Mutations in a nanobody modelled against a Streptomyces DUF7848 domain-containing protein

The starting design was a 118-residue nanobody (VHH) that lay across β-strands of its target, a DUF7848 domain-containing protein from Streptomyces. All structures and effects on binding described here came from prediction, not from laboratory measurement.

Target sequence: MSRQTFKFADWTTTPDPKASATYSVFCRDSLNGADDDRNEDAEPCGWSFSVLDDKAEADKQQKAHVEDAGHRFFVEVSTCPTVVTPPPGSVLAGRLARLERATR

Starting nanobody sequence: EVQLVESGGGLVQPGGSLRLSCAASDYDLDDSISGWYRQAPGKGREFVAAIDPYSNTYYADSVKGRFTISRDNSKNTVYLQMNSLRAEDTAVYYCAALRWDIYGTHYWGQGTQVTVSS

Computed backbone of the complex, before any changes:
């Protein structure tokens, strides 16, 4: 891949160092057990946990919920703020830097 | 504007106690998962404790049994009672609130220094 043939190849997208990622995990099980067809009217568990930046803590709390409730099925919703940077020295990079100074 | 204001940090000897407070304005803490994070010099910010709208509490393993999080909804304030403090608890402690939604809306306080040293 020594040849730059893709649009935006010299551009970068990085996590924004001034912002936090979020990690939210939600139990998908019922209070009386995992999606058990023996009790179709079972009340949802409703358990969730959210944390900033520390994805490992969200993972740990899901595992703790398995231990505590026997619930194994979850969904994760996360956010990752990003900054997109055009090639250094490009005309666009110069224009954007001037705009950012003028608005601050 | 939403503001979270921490207080209660300071210098304490090993084995001592401190109580941190985080008062919120223009935002209801009982409507969010809120709590405490800390950052020691040269390290990343790490989770310490949280309390959710249902008053469930969550703790990092390193503080479980020593720290207690609580919330006073009438004062819109979350607290961290820190007992049996150790040198490794030395850090800037940040209050944070994370809105109970899927958009990841959140707010940080300014931080309060906790120093545990002989």
């Amino acid at each position: 891949m020594s040849r730059q043939t893709f649009k935006f190849a010299d551009w970068t997208t990085t996590p924004d160092p001034k912002a936090s990622a979020t990690y939210s995990v939600f139990c998908r099980d019922s209070l009386n057990g995992a999606d058990d067809d023996r009790n179709e009217d079972a009340e949802p568990c409703g358990w969730s946990f959210s944390v900033l930046d520390d994805k490992a803590e969200a993972d740990k709390q899901q595992k703790a919920h398995v231990e505590d409730a026997g619930h194994r099925f979850f969904v994760e919703v996360s956010t990752c703020p990003t900054v997109v940077t055009p090639p250094p020295g490009s005309v666009l990079a110069g224009r954007l830097a001037r705009l950012e100074r003028a608005t601050r | 504007e939403v503001q979270l204001v921490e207080s209660g940090g300071g210098l304490v000897q090993p084995g001592g106690s401190l109580r941190l407070s985080c008062a919120a304005s223009d935002y209801d803490l009982d409507d969010s998962i809120s709590g405490w994070y800390r950052q020691a010099p040269g390290k990343g910010r790490e989770f310490v404790a949280a309390i959710d709208p249902y008053s469930n509490t969550y703790y990092a393993d390193s503080v479980k049994g020593r720290f207690t999080i609580s919330r006073d909804n009438s004062k819109n304030t979350v607290y961290l009672q820190m007992n049996s403090l150790r040198a490794e608890d030395t850090a800037v402690y940040y209050c944070a609130a994370l809105r109970w939604d899927i958009y990841g809306t959140h707010y940080w306080g300014q931080g309060t220094q906790v120093t545990v040293s002989s």

Residues were numbered sequentially along each chain, without an antibody numbering scheme. The nanobody's Ile33 (CDR1), Leu98 (CDR3) and framework residues Tyr37 and Phe47 together covered the target strand from Phe49 to Leu52. Its His106 and Trp108 met target Ser20 and Leu52, while Tyr58, Tyr59 and Asp61 reached a target helix at Lys60 and Gln61. Each mutant was made from the best design so far, called the baseline, and compared with it.

1. Y58L replaced a CDR2 tyrosine that hydrogen-bonded to target Trp47 and lay against Phe49 and Gln61. By the model's reckoning, the mutant was a stronger binder, and it became the baseline. Leu58 rested on target Trp47 and Phe49, suggesting that this aromatic patch suited a nonpolar partner. Shifts elsewhere may also have contributed: nanobody His106 gained a hydrogen bond to the target Ser20 backbone, although nanobody Asp61 lost its salt bridge to target Lys60.

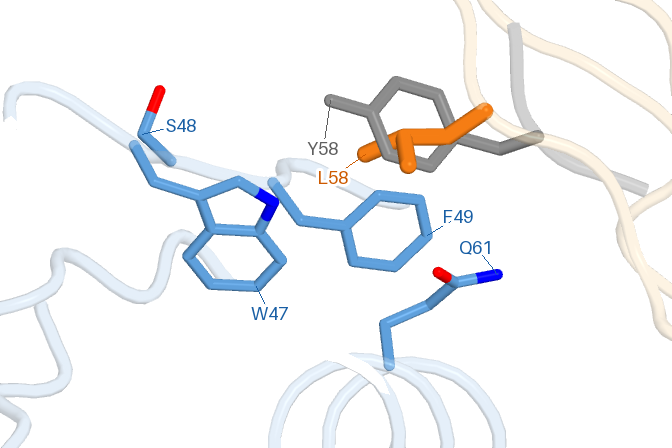
Y58L beside target Trp47, Ser48, Phe49 and Gln61, with the old side chain in gray, the new one in orange and target residues in blue. In every panel, a dashed line is a polar contact in that particular model; a bond that most other predictions lack is treated as absent in the text.

2. I33D altered a CDR1 residue that only grazed target Ser50. Binding was expected to stay about level, and the baseline was kept. Asp33 formed a hydrogen bond to that serine, perhaps just repaying the cost of stripping water from a carboxylate.

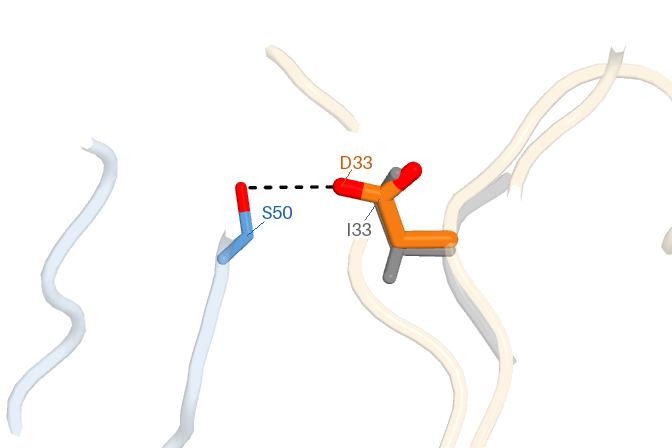
I33D beside target Ser50.

3. D52N changed a CDR2 aspartate that had no consistent contact with the target. The mutation was predicted to disfavor binding strongly and was dropped. The mutant could not be placed on the target with confidence, a result the contacts did not explain.

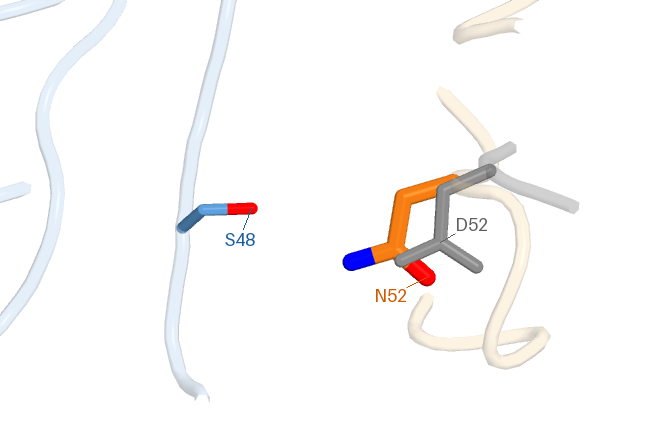
D52N near target Ser48.

4. L98N replaced a CDR3 leucine that sat against target Thr22 and Leu52. The model rated the mutant a far weaker binder than the baseline. Asn98 hydrogen-bonded to target Ser50 and still touched Leu52, but the pose moved and nanobody Leu58 left target Trp47. A polar amide was probably a poor substitute for hydrophobic packing at this central position.

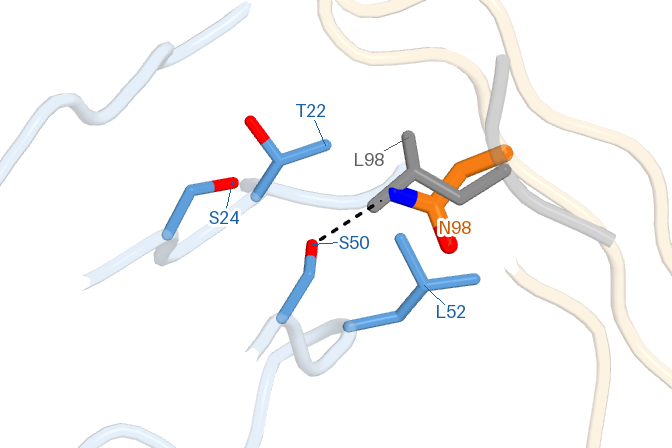
L98N among target Thr22, Ser24, Ser50 and Leu52.

5. L58I exchanged the leucine lying on target Trp47 and Phe49 for its β-branched isomer. Expected binding remained about level, so leucine was retained. Ile58 kept target Phe49 and traded Trp47 for Gln61, suggesting that the site tolerated different nonpolar shapes.

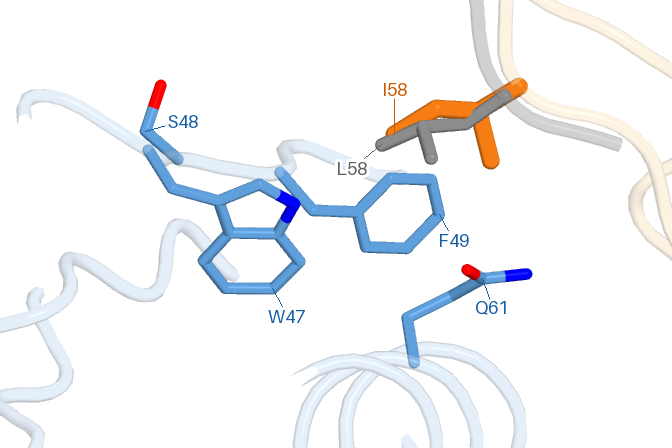
L58I with target Trp47, Ser48, Phe49 and Gln61.

6. I33S/Y59H/G104Q changed a residue in each CDR. Ile33 had brushed target Ser50, the Tyr59 backbone had hydrogen-bonded to target Gln61, and Gly104 had scarcely reached target Thr22 and Thr79. Applied to the baseline, the set was computed to disfavor binding. Ser33 made no lasting contact, His59 kept the backbone bond, and Gln104 lay against both threonines. The added contact was evidently not enough, but no single mutation could be blamed.

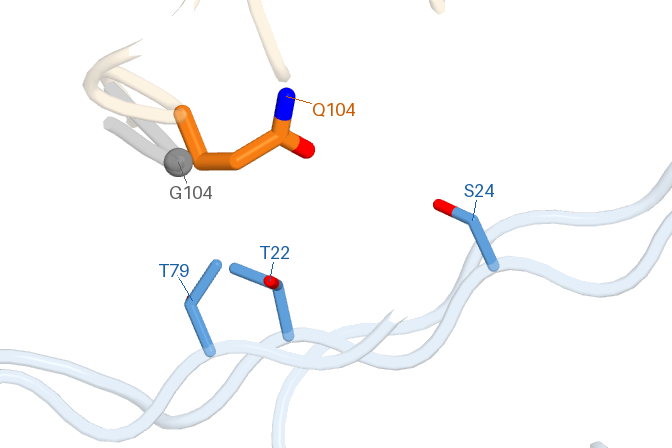
G104Q with target Thr22, Ser24 and Thr79.

7. H106F replaced a CDR3 histidine that touched target Ala19, Ser20 and Leu52 and hydrogen-bonded to the Ser20 backbone. By the model's reckoning, this was a much weaker binder than the baseline, and no reliable pose emerged. Phenylalanine has a ring but no side-chain hydrogen-bonding group, so the polar bond to this target loop was likely important.

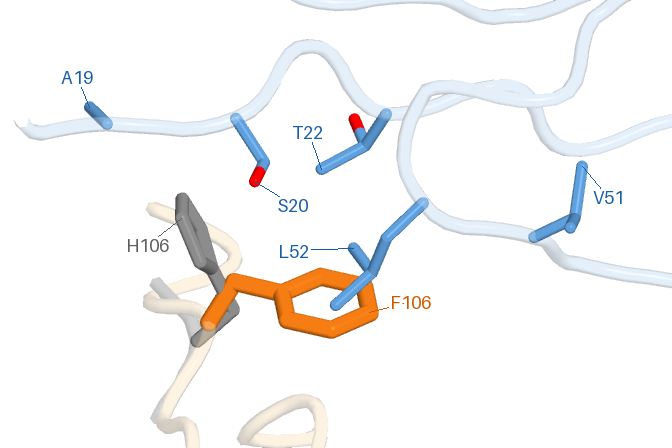
H106F laid onto the baseline pose, near target Ala19, Ser20, Thr22, Val51 and Leu52.

8. L58F/W100L/H106S altered the leucine on target Trp47 and Phe49, the CDR3 tryptophan on target Phe26, and the histidine bonded to target Ser20. Binding was expected to decrease relative to the baseline. Phe58 added target Gln61 to its contacts, but Leu100 merely skimmed Ser50 and Ser106 retained only Leu52. The losses in CDR3 plausibly outweighed any gain in CDR2.

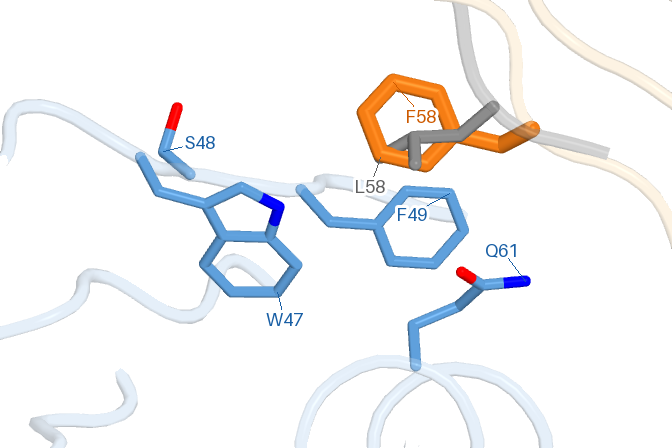
L58F with target Trp47, Ser48, Phe49 and Gln61.

9. Y59F/I102V/Y103D changed the tyrosine whose backbone bonded to target Gln61, along with two CDR3 residues in marginal contact with target Thr79. The combination was predicted to disfavor binding heavily, and it gave no dependable pose. The contacts offered little explanation, since phenylalanine could have kept the backbone bond; a change in CDR3 conformation was one possibility.

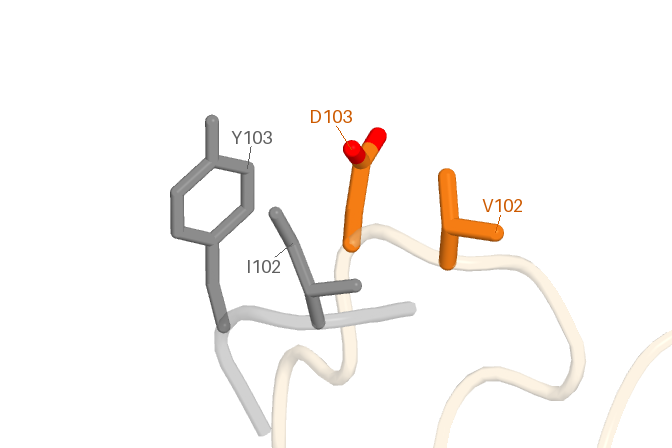
Y103D and I102V laid onto the baseline pose, with no target residue close enough to be drawn.

10. L98G/Y103N/G104R lay entirely in CDR3, where Leu98 touched target Thr22 and Leu52, Tyr103 brushed Thr79, and Gly104 brushed both threonines. The mutant was modelled as a far weaker binder than the baseline and had no well-defined position on the target. Removal of the hydrophobic side chain at 98 was a likely cause, in line with L98N, although the other mutations could have contributed.

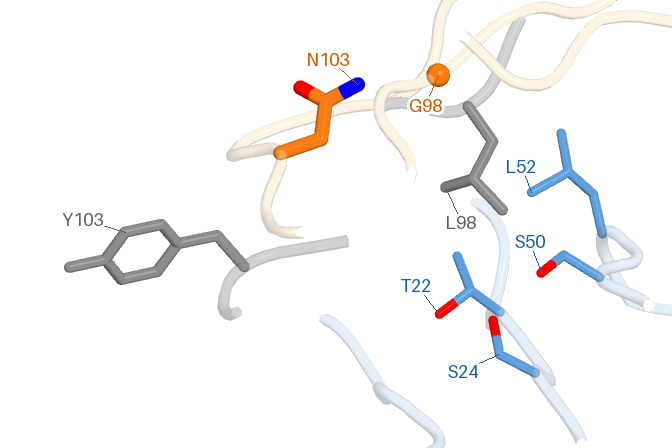
L98G and Y103N laid onto the baseline pose, near target Thr22, Ser24, Ser50 and Leu52.

11. D52N/G104F changed the aspartate that lacked a regular target partner and the glycine at the edge of target Thr22 and Thr79. Binding was expected to fall sharply below the baseline, and the pose was again uncertain. D52N alone had behaved the same way, so the result said little about Phe104.

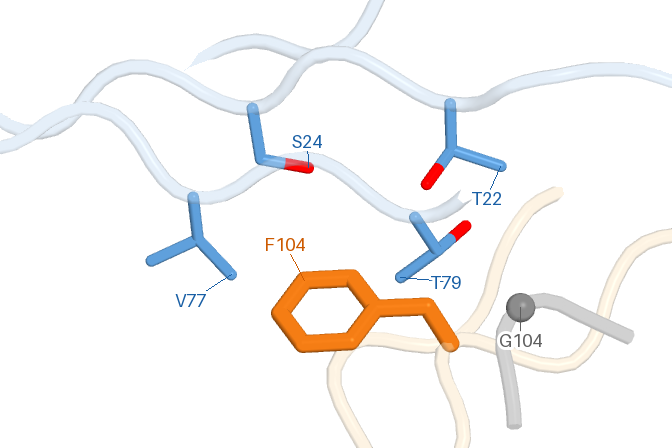
G104F with target Thr22, Ser24, Val77 and Thr79.

12. L58E/L98I/G104L replaced the leucine on target Trp47 and Phe49, the leucine on target Thr22 and Leu52, and the glycine near target Thr22 and Thr79. Together the mutations were computed to disfavor binding, and they were discarded. Ile98 lay along target Ser50, Val51 and Leu52, and Leu104 met both threonines. Glu58 touched target Phe49 and Gln61 but not Trp47. A charge on this aromatic patch may have been costly, though it was not tested alone.

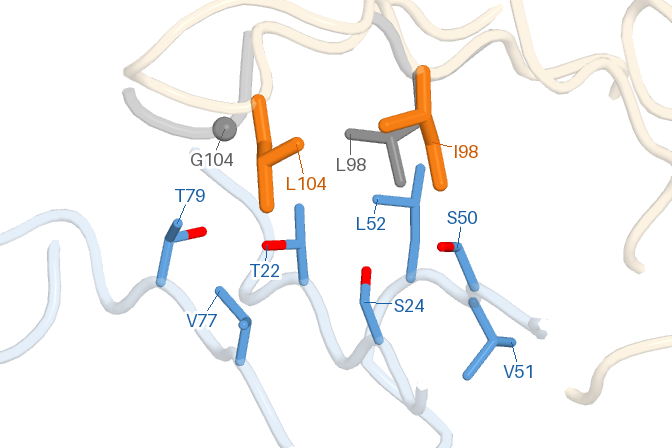
L98I and G104L with target Thr22, Ser24, Ser50, Val51, Leu52, Val77 and Thr79.

13. I33D/H106S changed the isoleucine grazing target Ser50 and the histidine that engaged target Ala19, Ser20 and Leu52. The model judged the mutant a weaker binder than the baseline. Asp33 again bonded to target Ser50, while Ser106 touched only Leu52. Because I33D alone had been about neutral, the loss pointed to H106S; serine was probably too short to reach the target loop.

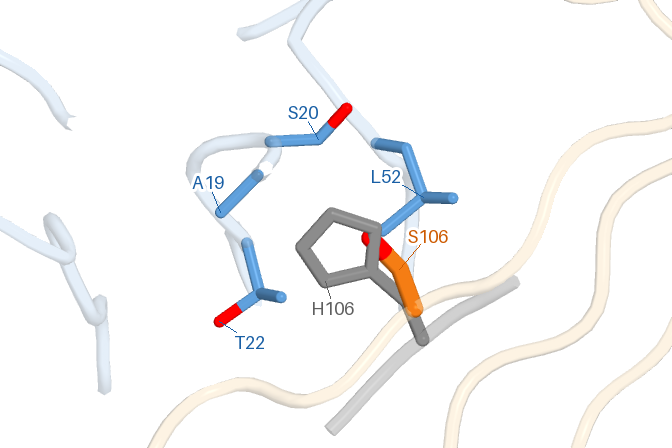
H106S with target Ala19, Ser20, Thr22 and Leu52.

14. Y59K/G104A/H106K altered the tyrosine bonded through its backbone to target Gln61, the glycine near target Thr22 and Thr79, and the histidine bonded to target Ser20. Expected binding dropped steeply from the baseline, and no trustworthy pose was found. This fitted the other His106 replacements, although the effects of the three mutations could not be separated.

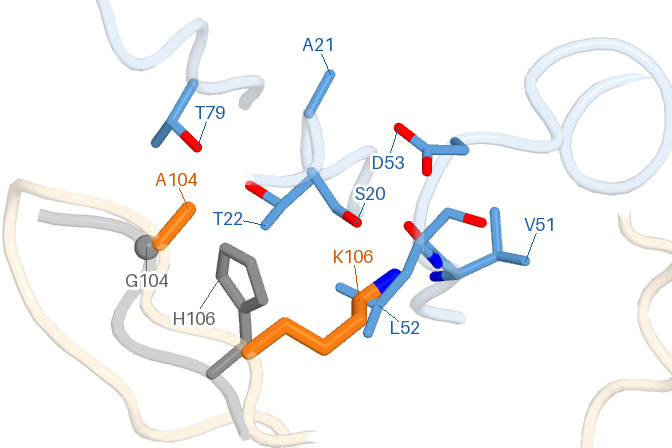
H106K and G104A laid onto the baseline pose, near target Ser20, Ala21, Thr22, Val51, Leu52, Asp53 and Thr79.

15. L58F/L98I/G104F revisited the leucine on target Trp47 and Phe49, the leucine on target Thr22 and Leu52, and the glycine near target Thr22 and Thr79. The set was predicted to favor binding, and all three mutations entered the baseline. Phe58 touched target Trp47, Phe49 and Gln61, and Ile98 followed target Ser50 to Leu52. Phe104 spread across target Thr22, Ser24, Phe26, Val77 and Thr79, while nanobody Ile33 regained contact with target Phe49. Mutant 12 had also carried Ile98, so the difference between them lay at 58, 104 or both, where aromatic rings probably buried more nonpolar surface.

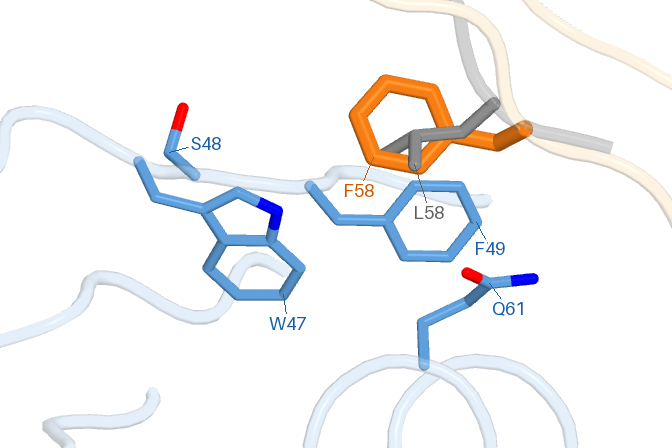
L58F with target Trp47, Ser48, Phe49 and Gln61.

16. I33D/D52N replaced the isoleucine now resting on target Phe49 and Ser50 and the aspartate now just reaching target Ser48. By the model's reckoning, the mutant was a stronger binder, and it became the baseline. Asp33 hydrogen-bonded to target Ser50, and Asn52 bonded to target Ser48, including its backbone. Nanobody Asp61 recovered its salt bridge to target Lys60, and nanobody Phe58 and His106 reached target Ser48 and Thr22, respectively. Singly, on the earlier baseline, I33D had been about neutral and D52N strongly unfavorable in the predictions. The mutations from mutant 15 may have positioned these polar groups better, or the pair may have depended on each other.

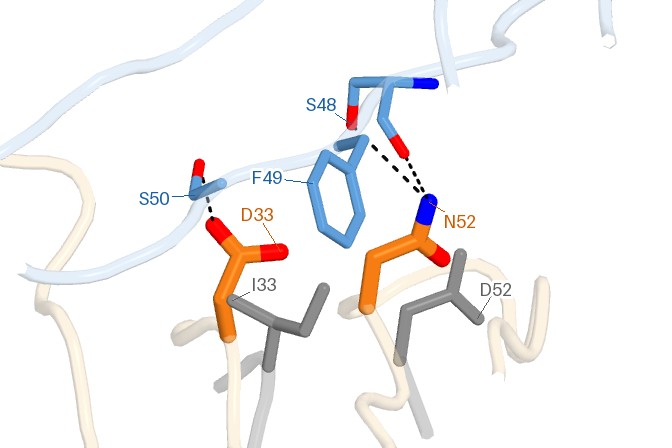
I33D and D52N with target Ser48, Phe49 and Ser50.

17. F58Y/Y103G/F104I changed the phenylalanine on target Trp47, Ser48, Phe49 and Gln61, the tyrosine brushing target Thr79, and the phenylalanine spanning target Thr22, Ser24, Phe26, Val77 and Thr79. Binding was expected to decrease, and the baseline stood. Tyr58 bonded to the target Ser48 backbone, but Gly103 had no persistent contact and Ile104 reached only target Thr79. Nanobody Asp33 also lost its hydrogen bond to target Ser50. The shrunken footprint at 104 was a plausible cause, though it was not isolated.

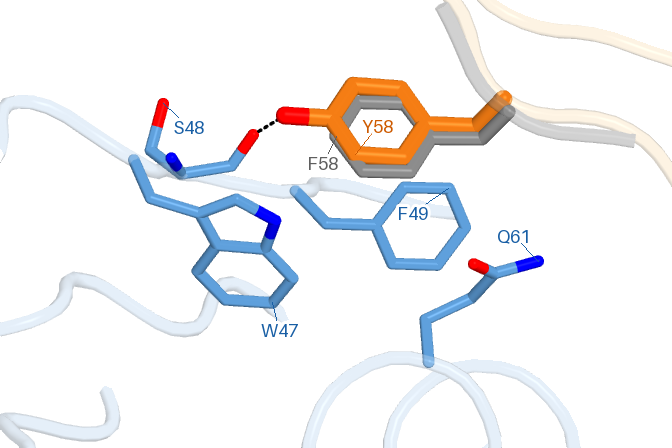
F58Y with target Trp47, Ser48, Phe49 and Gln61.

The best design overall was mutant 16, which carried I33D/D52N/Y58F/L98I/G104F relative to the start. It was predicted to bind far better than the starting design, and its interface was modelled with moderate confidence.

Final nanobody sequence: EVQLVESGGGLVQPGGSLRLSCAASDYDLDDSDSGWYRQAPGKGREFVAAINPYSNTFYADSVKGRFTISRDNSKNTVYLQMNSLRAEDTAVYYCAAIRWDIYFTHYWGQGTQVTVSS

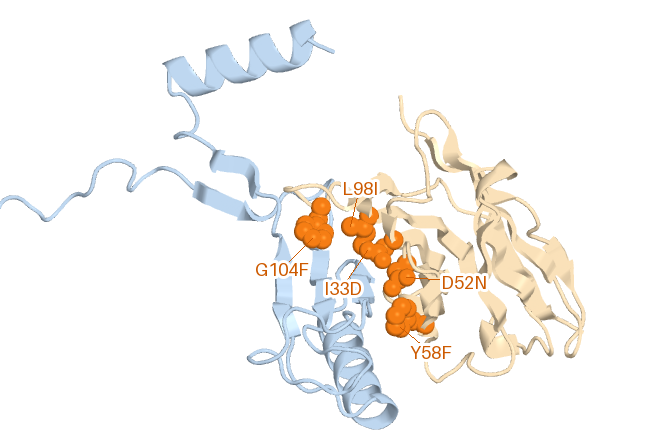
The final complex, with the target in pale blue, the nanobody in pale orange and side chains that differ from the start as orange spheres.

For this target, the predictions favored broad hydrophobic cover of the strands, supported by well-placed hydrogen bonds. The preferred nanobody had a nonpolar residue at 58 against target Trp47 and Phe49, leucine or isoleucine at 98 against target Leu52, and phenylalanine at 104 over the patch from target Thr22 to Phe26 and Val77 to Thr79. It kept Trp100 on target Phe26 and His106 bonded to the target Ser20 backbone. Its framework Tyr37, Phe47, Asp61 and Trp108 also carried the interface but were never varied. Nanobody Asp33 and Asn52, facing target Ser50 and Ser48, were favored only as a pair added once Phe58, Ile98 and Phe104 were present. The predictions argued against a polar residue or glycine at 98, any tested replacement of His106, and Asn52 without that context. Mutants with a charge at 58, a smaller residue at 100 or changes at 59 or 103 also fared worse in the model, but always alongside other mutations.